# Mutations in a minibinder against a phosphodiester glycosidase domain-containing protein

The site on this target, a phosphodiester glycosidase domain-containing protein from Gammaproteobacteria, consists mostly of loops in which charged groups and backbone amides lie among hydrophobic side chains. A binder must cover nonpolar surface while compensating any polar groups it removes from water.

Target sequence: MLAFTLAGCGAAAHAPHGSEVNLDGQSYRVVRLDLKHETLSLHWRDPATGAPFASIDALREWAGAHGQRVLFATNAGIYDANAAPLGLHVEDGKTLVPLNLAHGNPASGNFSLLPNGVFAIDRHGHASVETSAAFKAAGKPVRWATQSGPMLVIDGALNPHFLADSGSLKWRSGVCAKTPNEVVFAASEVPVNFHDFARLFRDQLGCRNALYLDGTISQLYVDGEGYAGAPSFMVKPYAGIFAVLVPQ

Starting 65-residue binder: MLTPKERRFHERELKLAEKMYKKEVKLYEAGMSSPSFDGEPGETTKDIVDDLKFLIKLEKKVLSQ

Structure prediction before any mutation:
Amino acid sequence: MLAFTLAGCGAAAHAPHGSEVNLDGQSYRVVRLDLKHETLSLHWRDPATGAPFASIDALREWAGAHGQRVLFATNAGIYDANAAPLGLHVEDGKTLVPLNLAHGNPASGNFSLLPNGVFAIDRHGHASVETSAAFKAAGKPVRWATQSGPMLVIDGALNPHFLADSGSLKWRSGVCAKTPNEVVFAASEVPVNFHDFARLFRDQLGCRNALYLDGTISQLYVDGEGYAGAPSFMVKPYAGIFAVLVPQ
Amino acid sequence: MLTPKERRFHERELKLAEKMYKKEVKLYEAGMSSPSFDGEPGETTKDIVDDLKFLIKLEKKVLSQ
């Protein structure tokens, strides 16, 4: 007789969890994912209707209706007013929006701040963060990818455009791949400038390359812990959503 | 009703916002109304000052409870 065994113990041991990190009096929620045990995927549109999910709550509702549970979710890269990605967006190896290299104009948003970059996961589950130029030059196929900007940390250096004393304080989110199997997401729980946010990734999280995940206002969700980042009344619809989905 | 921990958190946030506001107001008063190249695209010094005013107002409202 074959018995169904719940994998609760194994799932709990590897379930995403947030940690509180403080750097210079500023608070951040940090989620470390081990891609050897967690499958990260990228979502944009409900496959049945073609409409953007536009929020983590909508993705959670859709997942529940399809026998799945969202253990982790966060916004992906930069998008336009119609909730469409402005740069590279790859779902399960299918390129839905091509790599965008036509920038340099400050009026085009945070995506125009150079260098911009790509967070990608290849078909072997290996993650990377690279400048968009380096990503193009590598020419490698990917399974999941988002293009965003600016780069926060570039080969161990803070992006040189950032000013330490900038008064441009925003709730921010970003990502790095510390190793091909270790992805780190962070969201600020208070408004911070780019310089301080980049220092989190380089100096506290130990990332050699890190990418700003530009959305309207960033959010990060962990099952059993709730949302972190911008207050809910400030959150606007966004396009891509990274998630860890498991069977219920 | 704020716990003591929550109150200390918002007091720190208010202090930081006020510190940055004083600095950015000086830049604005010195005629620095051009876009900030390390902020959001098209964001001017005046926009930064106005956003800091908003953050200060928000924290003061939270602390008044």

All structures and effects described here come from computation, and none from experiment. The binder approaches the site with two helices and the loop between them, and all mutations are in the binder.

(1) D38S and E40S alter the loop, and L52F alters helix 2. In the starting design, D38 touches target L163 and hydrogen-bonds to target S166, E40 bonds to target N110 and R172, and L52 rests on target L169. The combination is predicted to be deleterious and is dropped. The mutant cannot be placed reliably on the target, so the cause remains unresolved.

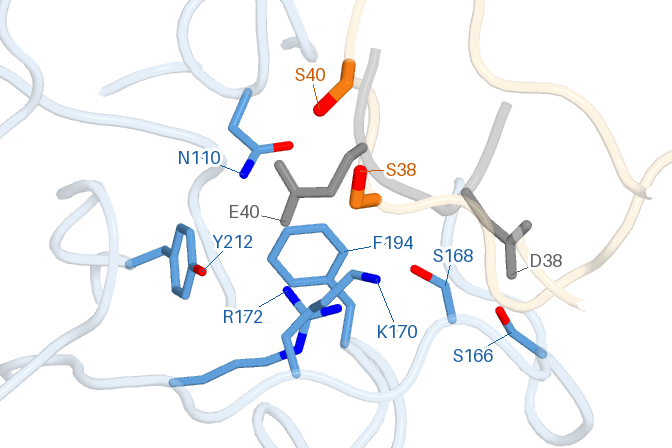
E40S and D38S, overlaid on the earlier pose near target N110, S166 and R172, with old side chains gray, new ones orange and target residues blue. The close-ups each come from a single predicted structure, whose polar contacts are dashed; a bond that most other predictions lack is treated as absent in the text.

(2) M20K replaces a helix 1 methionine lying against target D165, and D51N replaces a helix 2 aspartate paired with target K170. A large benefit is predicted, and this becomes the best design so far. K20 hydrogen-bonds to the backbone of target D165 and lies along target S166, G167 and L169. N51 bonds to the backbone of target L169, while binder E40 takes up a salt bridge with target K170. Both new side chains can donate hydrogen bonds, which probably suits exposed loop backbone, but their effects cannot be separated.

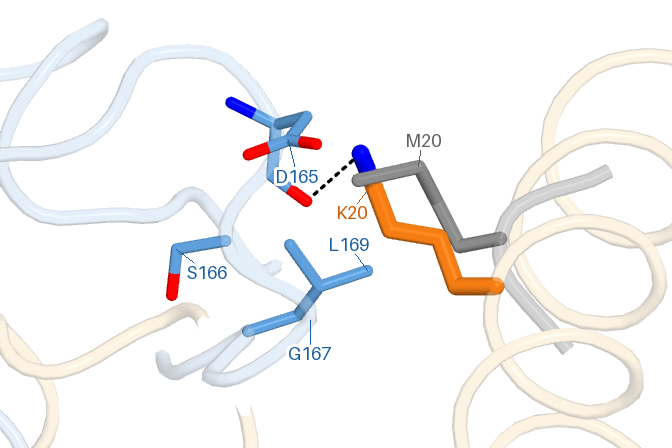
M20K beside target D165, S166, G167 and L169.

(3) E13L substitutes leucine for a helix 1 glutamate that touches target V190. It is predicted to be strongly deleterious in this background and is not kept. No dependable bound structure emerges, so contacts cannot explain the result.

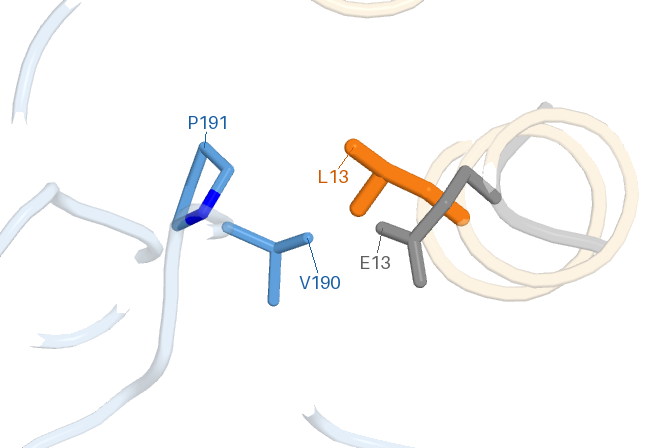
E13L near target V190 and P191.

(4) R12Q and E24S in helix 1 accompany S36E in the loop. R12 bonds to the backbone of target D24 and touches target G25, binder E24 grazes target G167, and S36 meets target S166. Predicted to be beneficial, all three are carried forward. Q12 has no persistent partner, and S24 and E36 only brush target G167 and L163, respectively. These sparser contacts do not account for the gain.

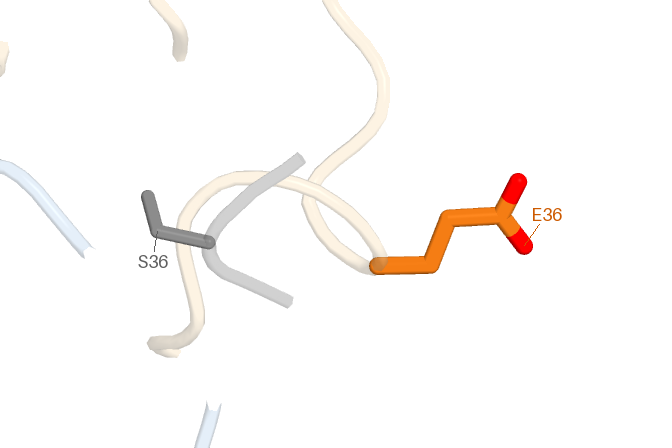
S36E, with the old binder overlaid on the new pose.

(5) A17F enlarges a helix 1 alanine that makes no consistent contact. The mutation is predicted to be beneficial and is retained. F17 lies against target L169 and P191, so its ring probably covers hydrophobic surface that a methyl group cannot reach.

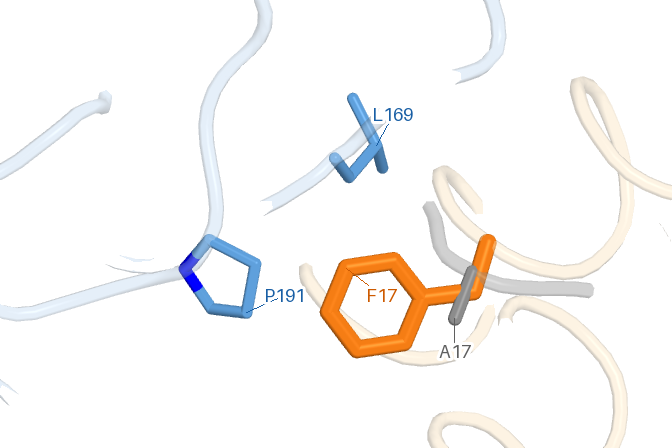
A17F with target L169 and P191.

(6) L16R, E40P and L52I span helix 1, the loop and helix 2. L16 grazes target Q26, E40 touches target N110 and F194 and forms salt bridges with target K170 and R172, and L52 contacts target L169. The predicted effect is neutral, and the best design so far stands. P40 loses both salt bridges, I52 shifts to target G167, and R16 hydrogen-bonds to target Q26 and the backbone of target P191. Gains and losses may cancel.

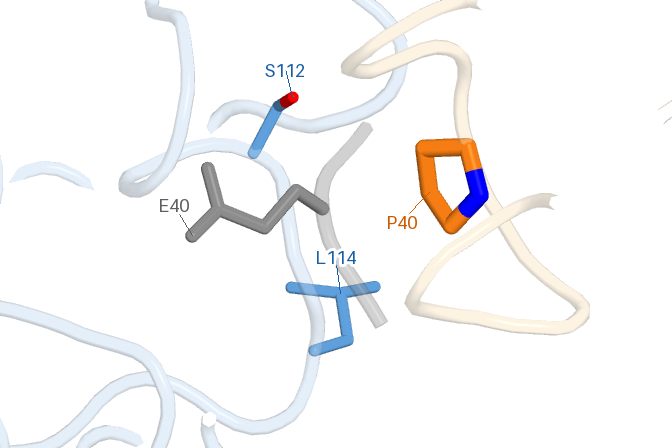
E40P near target S112 and L114, with the old binder overlaid on the new pose.

(7) F9M in helix 1 and L52S in helix 2 change residues that rest on target V190 and L169, respectively. This pair is predicted to be strongly deleterious and is discarded. M9 holds no stable contact, and S52 only skims target G167. Reduced hydrophobic burial at either position could be responsible.

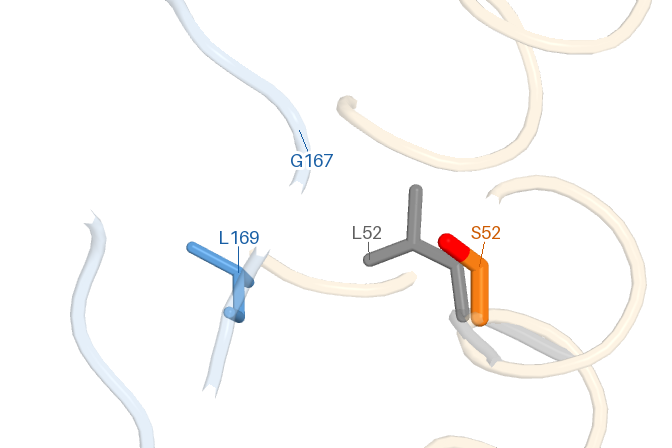
L52S beside target G167 and L169.

(8) L52T alone replaces the leucine that meets target L169. The prediction is strongly deleterious, so leucine stays. T52 scarcely reaches target G167. Because isoleucine is tolerated within mutant 6, the position seems to need nonpolar bulk more than one particular contact.

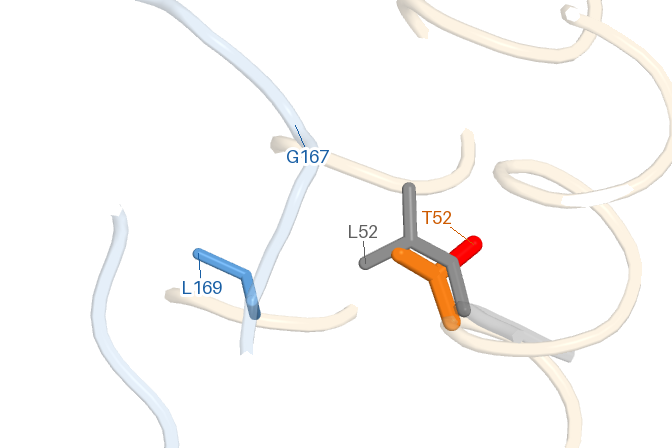
L52T beside target G167 and L169.

(9) K20Q is combined with the loop mutation E43L. K20 bonds to the backbone of target D165 and lies on target G167 and L169, while E43 hydrogen-bonds to target S168 and pairs with target K170. A large deleterious effect is predicted, and neither mutation is kept. The mutant's placement is uncertain, but removing two charged groups with polar partners is a plausible cause.

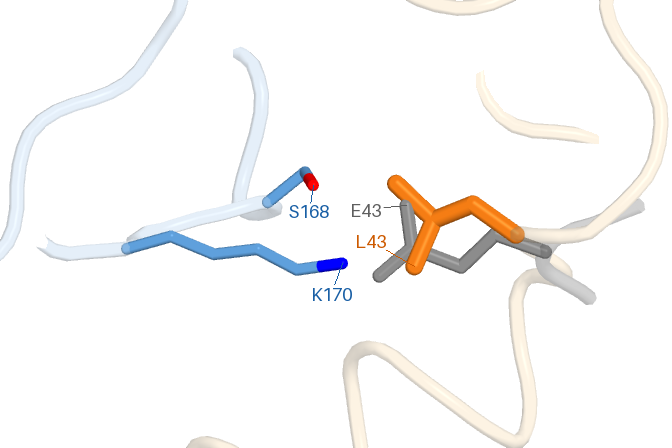
E43L, overlaid on the earlier pose near target S168 and K170.

(10) E13L comes with S24E and E36S, which restore two starting residues. Beforehand, E13 touches target V190, S24 grazes target G167, and E36 has no lasting partner. Together they are predicted to be beneficial, giving a new best design so far. L13 rests on target V190, E24 and S36 make little or no contact, and binder F54 gains contact with target F233. This sequence differs from mutant 3 only by R12Q and A17F, so the effect of L13 appears to depend on its neighbours. F17, one helical turn away, may supply a suitably nonpolar setting.

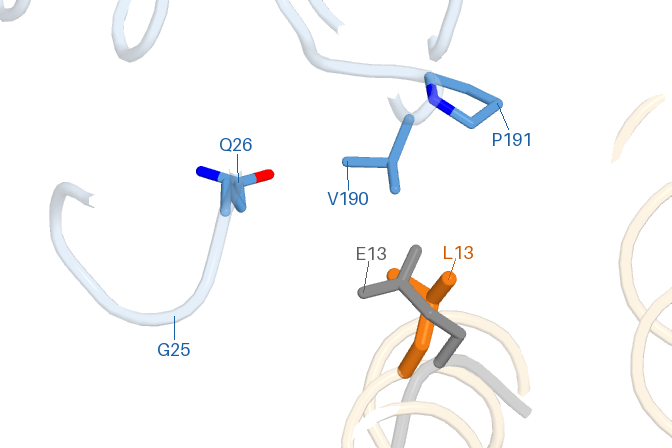
E13L among target G25, Q26, V190 and P191.

(11) K23N in helix 1 joins E40D and P41R in the loop. K23 engages both the backbone and the carboxylate of target D165, E40 bonds to target N110, S168, K170 and R172, and P41 sits on target G109 and L113. The mutant is predicted to be deleterious and is set aside. D40 keeps both salt bridges but loses the bond to target S168, R41 bonds to target N110 and S112, and N23 disengages. Losing the charge pair at position 23 may outweigh the new bonds, although no mutation is isolated.

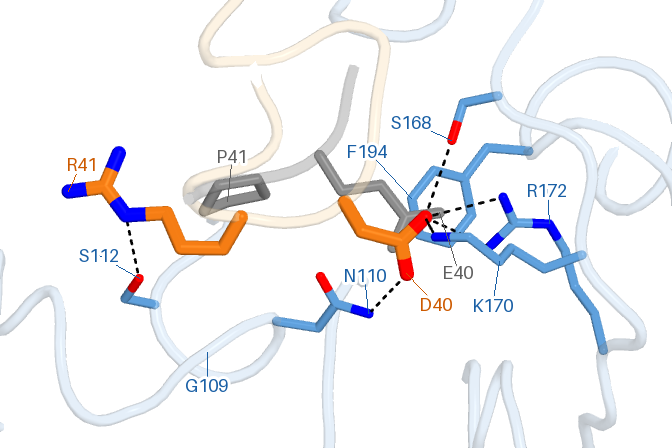
E40D and P41R with target N110, S112, K170 and R172.

(12) L55V shortens a helix 2 side chain lying against target W171 and P191. Its predicted effect is deleterious, and L55 remains. Valine touches the same two residues, but binder K23 and D38 lose hydrogen bonds to target D165, S166 and G167. The smaller side chain may change how the whole binder sits.

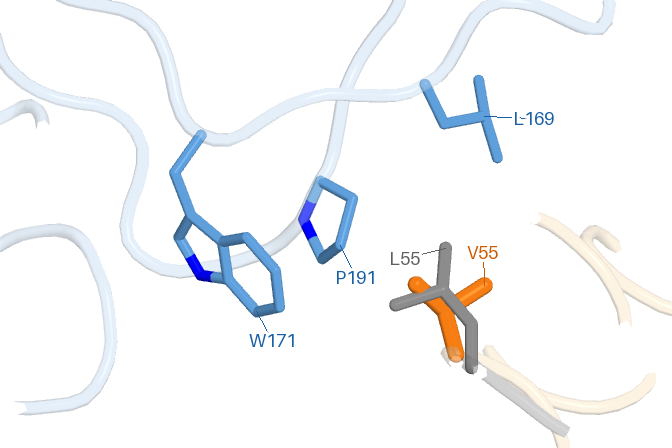
L55V with target L169, W171 and P191.

(13) I48E introduces a charge where a helix 2 isoleucine covers target G167. The change is predicted to be strongly deleterious and is rejected. No reliable complex is obtained. Glycine leaves its backbone open to close packing, and burying a carboxylate there would probably be costly.

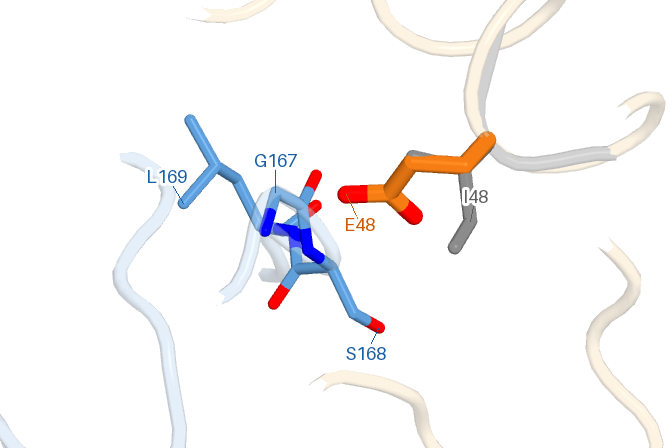
I48E, overlaid on the earlier pose near target G167, S168 and L169.

(14) L13F, K20A and D38L are made together. L13 touches target V190, K20 now pairs with target D165 and contacts target S166, G167 and L169, and D38 hydrogen-bonds to target S166 and G167. The set is predicted to be highly deleterious and is not adopted. F13 still meets target V190, but binder F9 no longer does. A20 loses the lysine's contacts, and L38 touches target L163 and keeps its backbone bond to target S166, but not the bond to target G167. A looser hold on this target loop is a likely contributor.

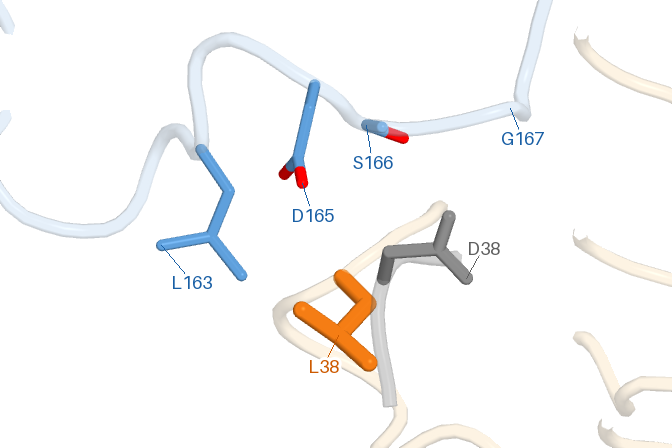
D38L beside target L163, D165, S166 and G167.

(15) K20L and D38L change the same two partners of the target loop around S166, and P41R replaces the proline on target G109 and L113. The predicted outcome is strongly deleterious, leaving the best design so far unchanged. L20 touches only target L169, L38 moves to target H161, and R41 finds no regular partner. Leucine side chains cannot hydrogen-bond, which may explain part of the loss.

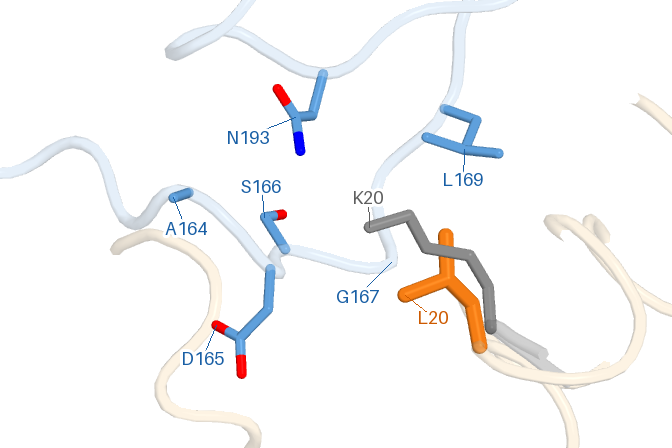
K20L near target D165, S166, G167 and L169.

(16) F37H exchanges a loop phenylalanine in marginal contact with target L163. It is predicted to be neutral, and F37 is kept. Histidine makes equally little contact, suggesting that this ring contributes little to the interface.

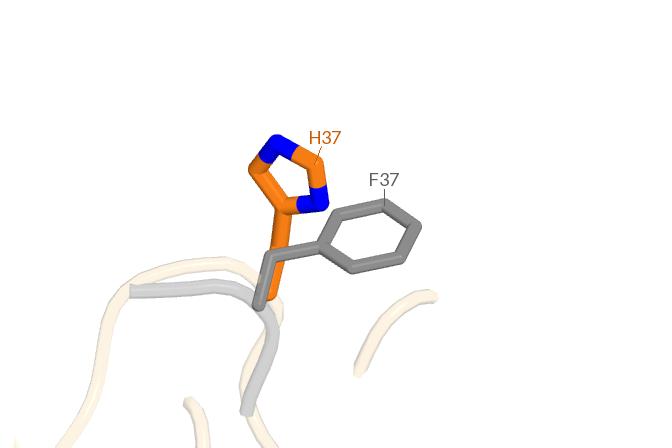
F37H in the binder.

The best design overall is mutant 10, which carries R12Q, E13L, A17F, M20K and D51N. It is predicted to be far better than the start, and its interface is modelled with confidence.

Final sequence: MLTPKERRFHEQLLKLFEKKYKKEVKLYEAGMSSPSFDGEPGETTKDIVDNLKFLIKLEKKVLSQ

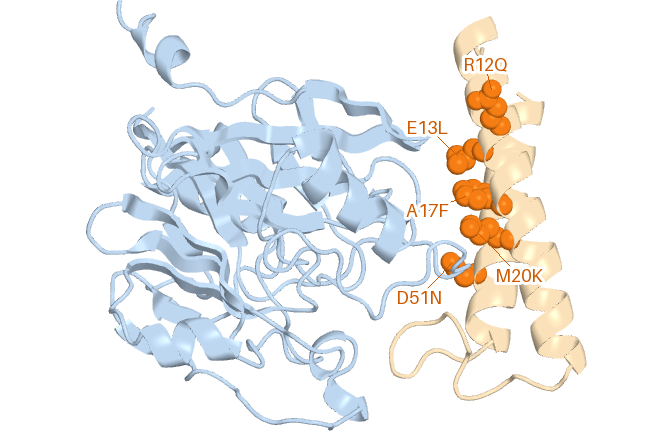
The final complex, with the target pale blue, the binder pale orange and side chains that differ from the start as orange spheres.

The predictions favor a binder that surrounds the target loop from D165 to K170 with polar partners. In the final model, binder K20 and K23 pair with target D165, binder E40 and E43 pair with target K170, and binder D38 and N51 bond to the loop's backbone. Support for these positions comes from combined mutations, and the salt bridges of E40 are lost in one neutral mutant.

Alongside this network, the predictions favor sizeable hydrophobic side chains: F9 and L13 on target V190, F17 and L52 on target L169, I48 over target G167, and L55 on target W171 and P191. L13 is favored only in the background containing Q12 and F17. The predictions argue against an acid at binder position 48, small polar residues at 52, a shorter side chain at 55, and combinations that remove the lysine at 20 or 23.